User: Here are the sequences.

Target, an NADPH-dependent FMN reductase-like domain-containing protein: MKLHIITCSTRPGRIGPYVAKWFSEVAVQHGKFEVVPVDLAEFNLPVYDEPEHPIRQQYQHVHTKNWAASVSAADAYVFVTPEYNFGPPPSLLNALNYVYKEWNYKPAGIVSYGGISGGLRSAQILKQTLTTLKIMPMMEAVAIQNVSTLISEHKQFMPSEHHTSSAVTMLNELYKWAQALKTLR

Starting minibinder, 69 residues: GELTASEALQILLLPFKQNFAEIKASIKEGGEEDDEDSQEKVALMEADAEEMERMIREFEAKERAERNS

A model of the two together, with the target as the first chain:
């Protein structure tokens, strides 16, 4: 089963790639998934520009077709996401809006990061959006408080034992749900 | 414990229905009942809920048959 680990921030100077690299390494070591790193920035999605409702899958633009193909290929997702002004980044919300059926009947984990909240407000808002897309968000999650203090001089995320333990717990549940939901597709 | 497809659907359906009820209430409270985009969203979510309920019954039957074979 394929796990897409999606770096959701796109701004210059973002730290999402460092967190996503760490989580990808944990997921590879966990060994239950074929890990596929996905950097949302590389898809160059403009603000939503499709003329038809995404349920029709009548995509006009190459950027939409490329994104749809990536989303469709996954059996499960992990969203590596900051919290911007209490919410998910606009890039992530935009990407979620671009396609519909490609998301359906797949579980997702959330690796949130930020300041004192660890991105938990963003993660909570995101869960509601995910269920309307028939994505099952995991209760088990990773929340990284004060993430800027955990980035080394060499641009590596330096996890605590708790971060890694939470990641493994989330991956275990994610695999269980991915197996069950795949039978529906 | 194993998680069956019908169990996974039942668990997913609960928050989906709750979100749907909240969206419907929000549309009514905001006076958006005549808005075309709002009505399309409501119709889509109704169809999704009905499809999930049908799939639950279908997979429960398949799973029961497998246990009895």
């Amino acid at each position: 089963m394929k796990l897409h680990i999606i770096t959701c921030s796109t701004r210059p100077g973002r730290i999402g790639p460092y967190v996503a690299k760490w989580f990808s390494e944990v997921a590879v070591q966990h060994g239950k998934f074929e890990v596929v790193p996905v950097d949302l920035a590389e898809f160059n999605l403009p603000v939503y520009d499709e003329p038809e409702h995404p349920i029709r899958q009548q995509y006009q633009h190459v950027h939409t077709k490329n994104w749809a193909a990536s989303v469709s290929a996954a059996d499960a997702y992990v969203f590596v996401t900051p919290e911007y002004n209490f919410g998910p980044p606009p890039s992530l919300l935009n990407a979620l809006n671009y396609v519909y059926k490609e998301w359906n009947y797949k579980p997702a984990g959330i690796v949130s990061y930020g300041g004192i909240s660890g991105g938990l407000r963003s993660a909570q808002i995101l869960k509601q959006t995910l269920t309307t897309l028939k994505i099952m968000p995991m209760m088990e999650a990773v929340a990284i408080q004060n993430v800027s203090t955990l980035i080394s001089e060499h641009k590596q995320f330096m996890p605590s034992e708790h971060h890694t333990s939470s990641a493994v717990t989330m991956l275990n549940e994610l695999y269980k749900w991915a197996q069950a939901l795949k039978t529906l597709r | 414990g194993e998680l069956t497809a019908s169990e996974a659907l039942q668990i997913l359906l609960l928050p989906f229905k709750q979100n749907f009820a909240e969206i419907k209430a929000s549309i009514k409270e905001g006076g958006e009942e005549d808005d075309e985009d709002s009505q399309e969203k409501v119709a889509l979510m109704e169809a999704d809920a009905e499809e999930m309920e049908r799939m639950i019954r279908e997979f429960e039957a398949k799973e029961r048959a497998e246990r009895n074979s």

Where do they meet?

Advisor: The binder's first helix and preceding loop lie along the target's Trp177, Ala180, Leu181 and Leu184, continuing past Met136 to Thr131. Its second helix covers the target's Ile55, Tyr100, Tyr105 and Lys134. All structures and binding effects here are computed, not measured. Each variant is compared with the parent, the best design so far.

User: Claim: A8E+F16L and the parent are predicted to bind about equally. True or false?

Advisor: False; predicted binding is far worse, with no reliable pose. The parent's Ala8 nestles against the target's Trp177 and Leu181, and its Phe16 against Thr132. Burying glutamate's charge is plausibly costly, though the smaller Leu16 may contribute.

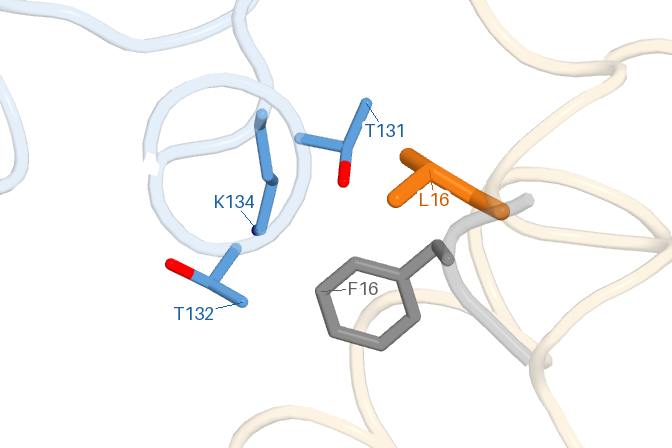
F16L overlaid on the parent's pose near Thr131, Thr132 and Lys134, with the old side chain gray, the new orange and target residues blue. Each close-up shows one of several predicted models, with close polar atoms joined by dashes; the text goes by what most predictions agree on, which may be fewer bonds.

User: How does D48N stack up against the parent?

Advisor: Roughly level in predicted binding, so the parent stays. Asparagine keeps aspartate's hydrogen bond to the target's Tyr100 and trades the Lys134 salt bridge for a hydrogen bond. The charge appears dispensable.

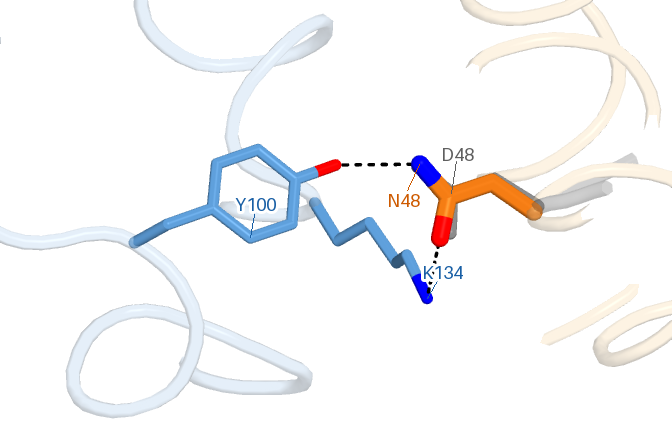
D48N beside the target's Tyr100 and Lys134.

User: Weaker or stronger in the model: A5T+P15E+I23T+L44F?

Advisor: Predicted to be stronger, making this the parent. Thr5 keeps alanine's contact with the target's Leu184 and adds hydrogen bonds to Thr183 and the Ala180 backbone. Glu15 reaches Met136 as well as Thr131, Phe44 inherits leucine's contacts with His53 and Ile55, and position 23 stays off the interface. The binder's Leu12 gains Tyr105, while its Glu51 loses a salt bridge to Lys134. The new hydrogen bonds may help, but no swap is isolated.

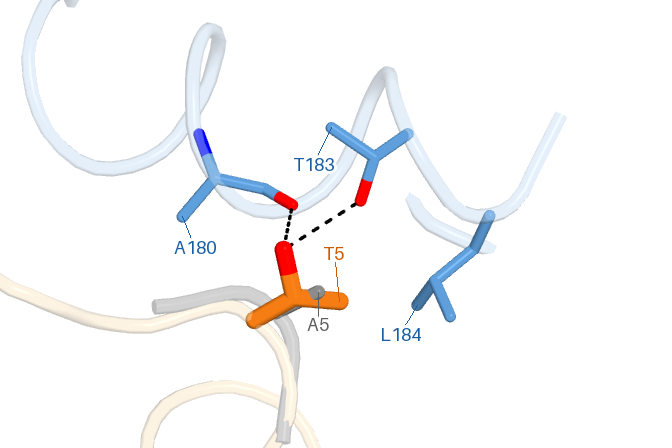
A5T beside the target's Ala180, Thr183 and Leu184.

User: Is E15V better, worse or the same?

Advisor: About the same in the model, and not kept. Valine touches the target's Thr131 but loses Met136, suggesting that neither glutamate's reach nor its charge is essential.

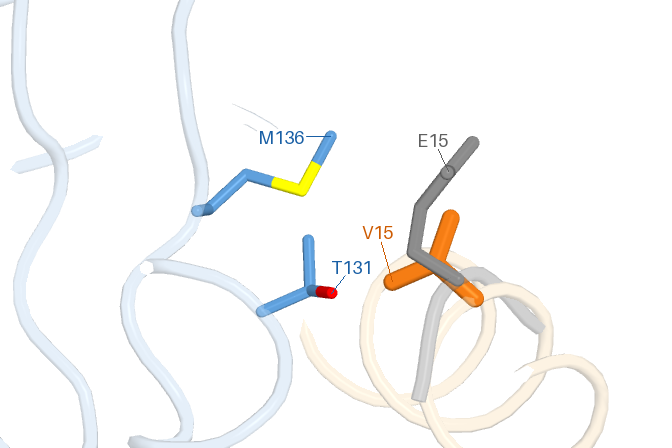
E15V beside the target's Thr131 and Met136.

User: Is I11V+L12Y+D48I+F59P predicted to bind less well than the parent?

Advisor: Yes, predicted binding is far weaker, and no convincing complex emerges. The binder's Ile11 and Leu12 both rest on the target's Met136, so resizing them may spoil the fit. Ile48's side chain cannot hydrogen-bond to Tyr100, and Pro59 removes a ring from Thr183 and Leu184 while probably distorting the helix.

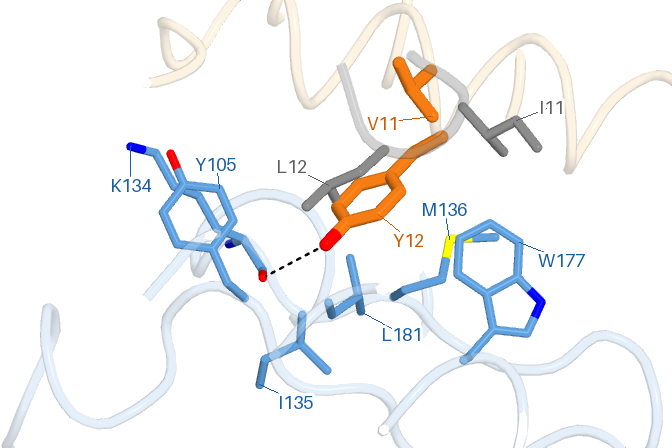
L12Y and I11V near the target's Tyr105, Met136 and Trp177.

User: Does F44Y+D48W retain less predicted affinity than the parent?

Advisor: Yes, far less is predicted, with the pose uncertain. Tyr44 adds a hydroxyl where phenylalanine meets the target's His53 and Ile55. Trp48 replaces a small polar partner of Tyr100 and Lys134 with a bulky ring, the likelier problem.

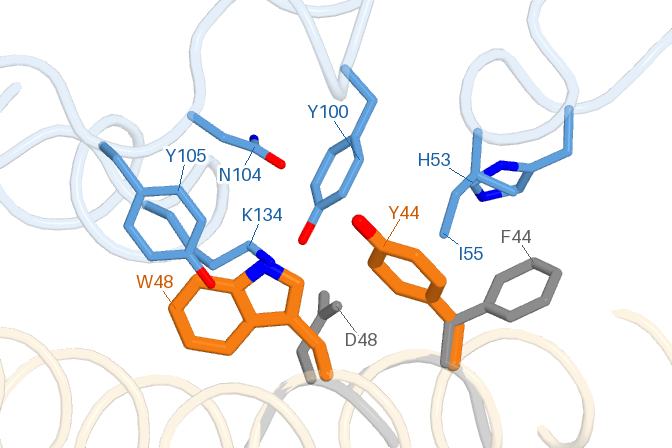
D48W and F44Y overlaid on the parent's pose near the target's His53, Ile55, Tyr100 and Lys134.

User: True or false: A8D+L12M is expected to bind about as well as the parent?

Advisor: False; it is predicted to bind far worse and finds no dependable placement. Asp8 would bring charge against the target's Trp177 and Leu181, while flexible Met12 may fit Tyr105, Lys134 and Met136 less snugly than leucine.

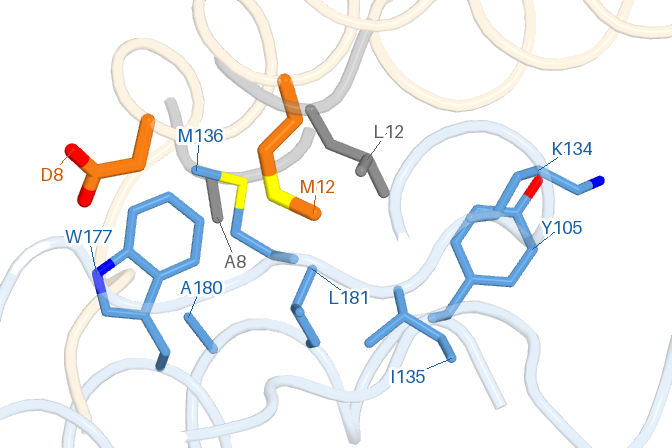
L12M and A8D overlaid on the parent's pose near the target's Tyr105, Met136, Trp177 and Leu181.

User: Where does F16Y+D48N stand against the parent?

Advisor: Ahead in predicted binding, so both swaps carry forward. The parent's Phe16 touches only the target's Lys134; tyrosine also reaches Thr132. Asn48 hydrogen-bonds to Tyr100 and Lys134, and the binder's Glu40 loses a salt bridge to the target's Arg56. D48N alone is level in the earlier parent, which points tentatively to Tyr16.

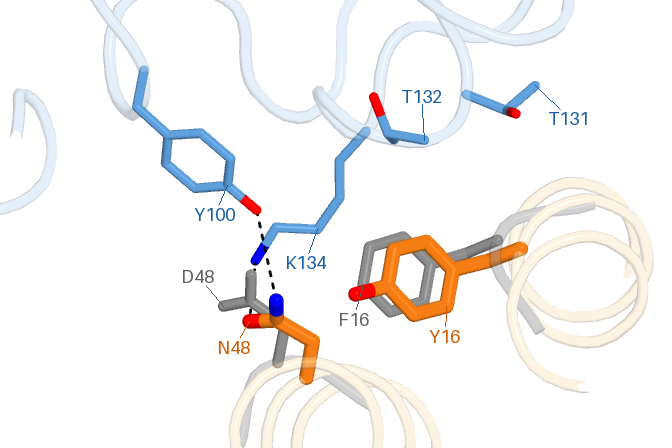
F16Y and D48N near the target's Tyr100, Thr132 and Lys134.

User: Is predicted binding weaker or stronger with A8W+E15D+N19K+N48E?

Advisor: Much weaker by prediction, with no settled pose. Trp8 probably crowds the target's Trp177 and Leu181. The other swaps shorten the side chain facing Met136 and replace asparagines that hydrogen-bond to Thr131, Tyr100 and Lys134, so the cause is unresolved.

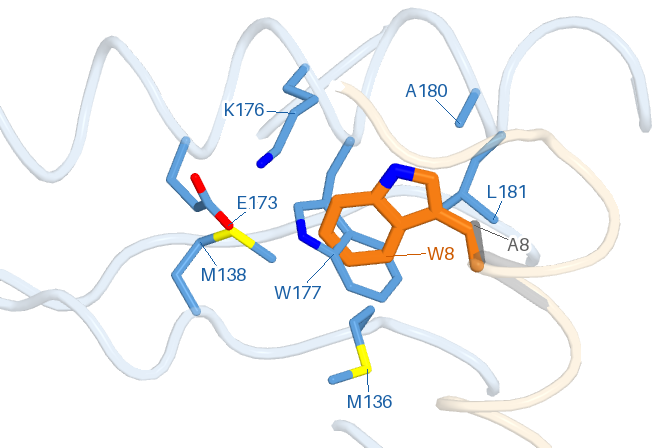
A8W overlaid on the parent's pose near the target's Trp177, Ala180 and Leu181.

User: Better, worse or the same with L3F+L12V?

Advisor: Far worse in the model, which cannot place it confidently. Phe3 may be too bulky for leucine's spot against the target's Lys176, Trp177 and Ala180. Val12 may fall short of Tyr105 and Met136, and valine suits helices less well.

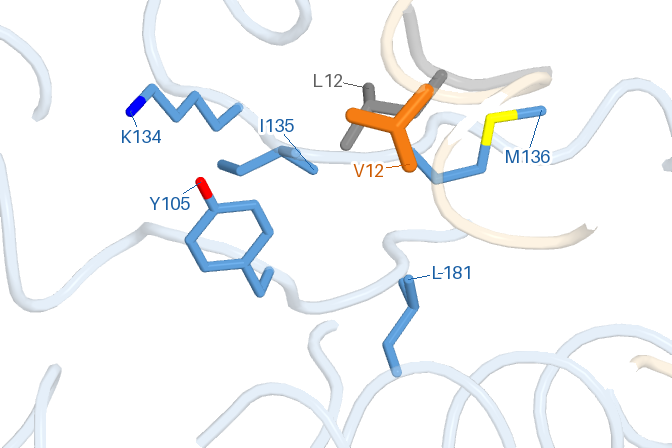
L12V near the target's Tyr105, Lys134 and Met136.

User: Should one expect L3F+A8Q to bind less well?

Advisor: Yes, much poorer binding is expected, again without a trustworthy pose. Both swaps enlarge side chains touching the target's Trp177, and Gln8 brings a polar amide to a nonpolar patch. Either could be responsible.

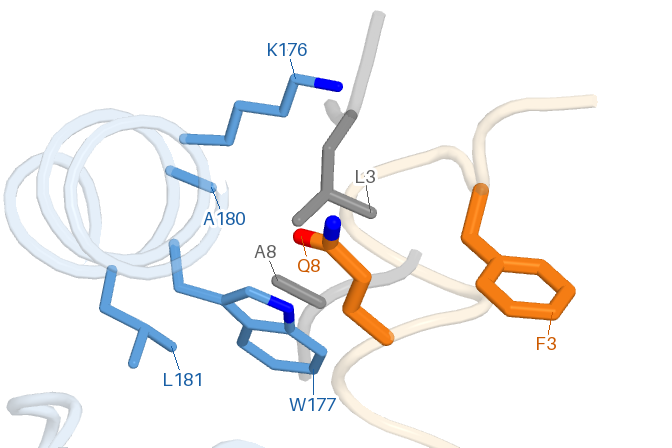
A8Q and L3F near the target's Lys176, Trp177, Ala180 and Leu181.

User: Does N19V give up predicted affinity?

Advisor: No, it holds more predicted affinity and becomes the parent. Asparagine's hydrogen bond to the target's Thr131 gives way to valine packing, and the binder's Tyr16 now touches Thr131 too. Threonine has a methyl as well as a hydroxyl, and nonpolar contact apparently serves better here.

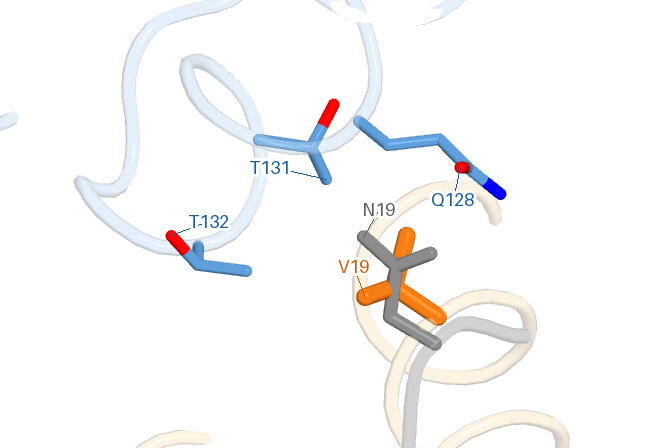
N19V near the target's Gln128, Thr131 and Thr132.

User: Claim: M52I+M55L leaves computed binding about unchanged. True or false?

Advisor: False; predicted binding improves, and both swaps are kept. Ile52 retains the target's Tyr105 and Lys134, while Leu55 keeps Tyr105 but loses Leu184. The binder's Glu51 gains a hydrogen bond to Tyr105, and its Leu12 leaves Lys134. Less flexible side chains may cost less to immobilize, but the contacts alone don't settle it.

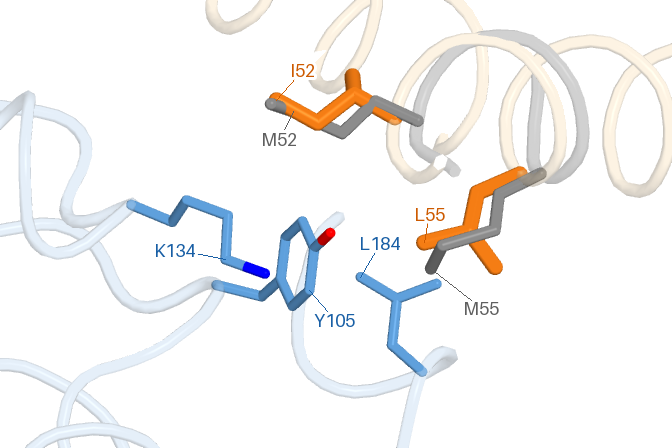
M52I and M55L near the target's Tyr105, Lys134 and Leu184.

User: How does L3A+T5S+A8S+N48K compare?

Advisor: Far behind in predicted binding, with no credible pose. Ala3 and Ser5 shed nonpolar surface facing the target's Trp177 and Leu184, Ser8 adds polarity beside Leu181, and Lys48 may repel Lys134. Their effects can't be separated.

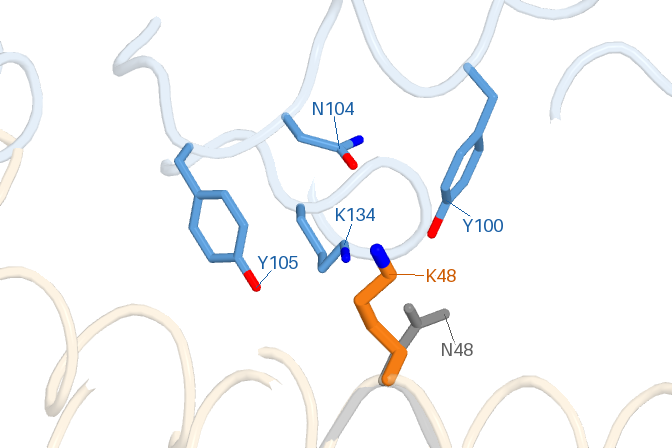
N48K overlaid on the parent's pose near the target's Tyr100 and Lys134.

User: Is A43E+F59W predicted to be weaker or stronger?

Advisor: Neither, by prediction, so the parent stands. Position 43 makes no lasting target contact either way, and Trp59 covers the target's Thr183 and Leu184 as phenylalanine does.

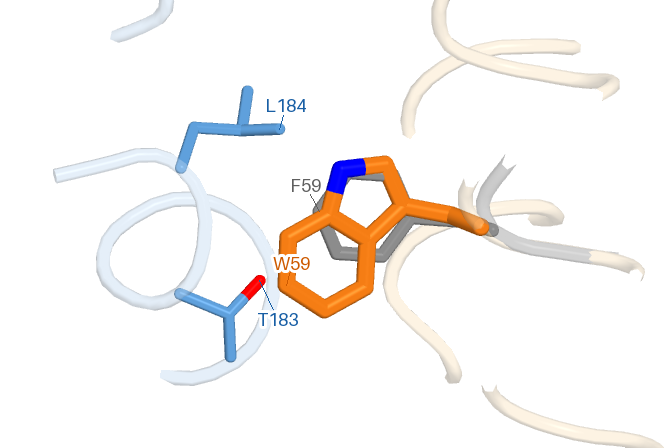
F59W beside the target's Thr183 and Leu184.

User: Is L3W better, worse or the same?

Advisor: Worse in predicted binding, so it is dropped. Tryptophan keeps the target's Lys176 and Trp177 but loses Ala180, although the binder's Glu2 gains contact with Lys176. Leucine's smaller shape seems to fit better.

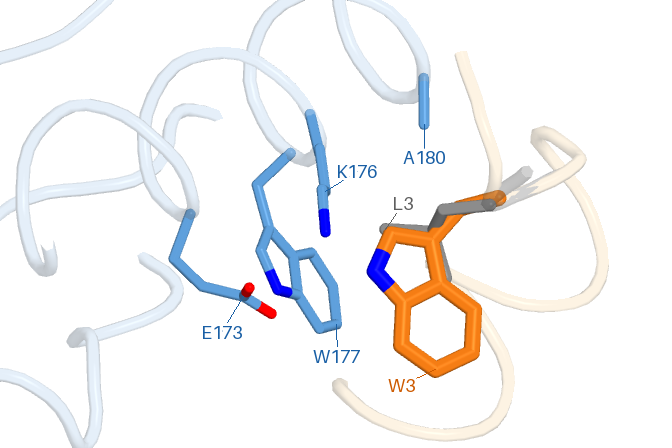
L3W near the target's Lys176, Trp177 and Ala180.

User: Which design is best overall?

Advisor: The one carrying A5T+P15E+F16Y+N19V+I23T+L44F+D48N+M52I+M55L, with a confidently modelled interface and far better predicted binding than the start.

Its sequence: GELTTSEALQILLLEYKQVFAETKASIKEGGEEDDEDSQEKVAFMEANAEEIERLIREFEAKERAERNS

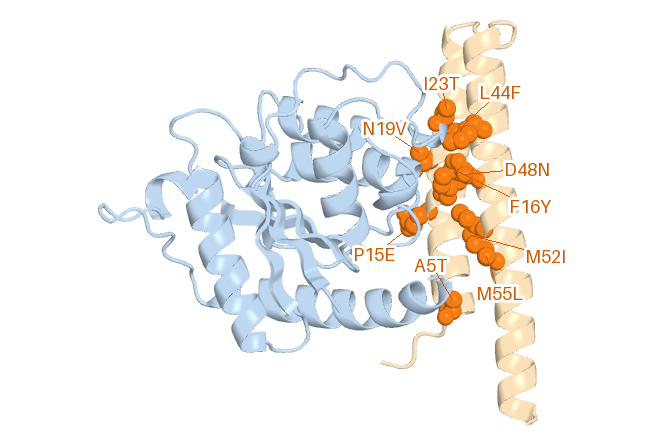
The final complex, with the target pale blue, the binder pale orange and side chains changed from the start as orange spheres.

User: What does this target want from a binder?

Advisor: The predictions favor close nonpolar packing. Binder Leu3, Ala8 and Ile11 surround the target's Trp177; Leu9, Leu12, Ile52 and Leu55 gather on Tyr105; Tyr16 and Val19 cover Thr131. Phenylalanine suits position 44, against Ile55 and Tyr100, and phenylalanine or tryptophan suits 59, against Leu184.

Polar groups are favored where they have partners: binder Thr5 with the target's Thr183 and Ala180 backbone, Asn48 or Asp48 with Tyr100 and Lys134, and Glu51 with Tyr105 and Lys134.

The predictions disfavor aromatic bulk at binder position 3. They also caution against larger or polar residues at 8, replacing Leu12, bulky or nonpolar residues at 48, and proline at 59, though that evidence comes only from combined swaps.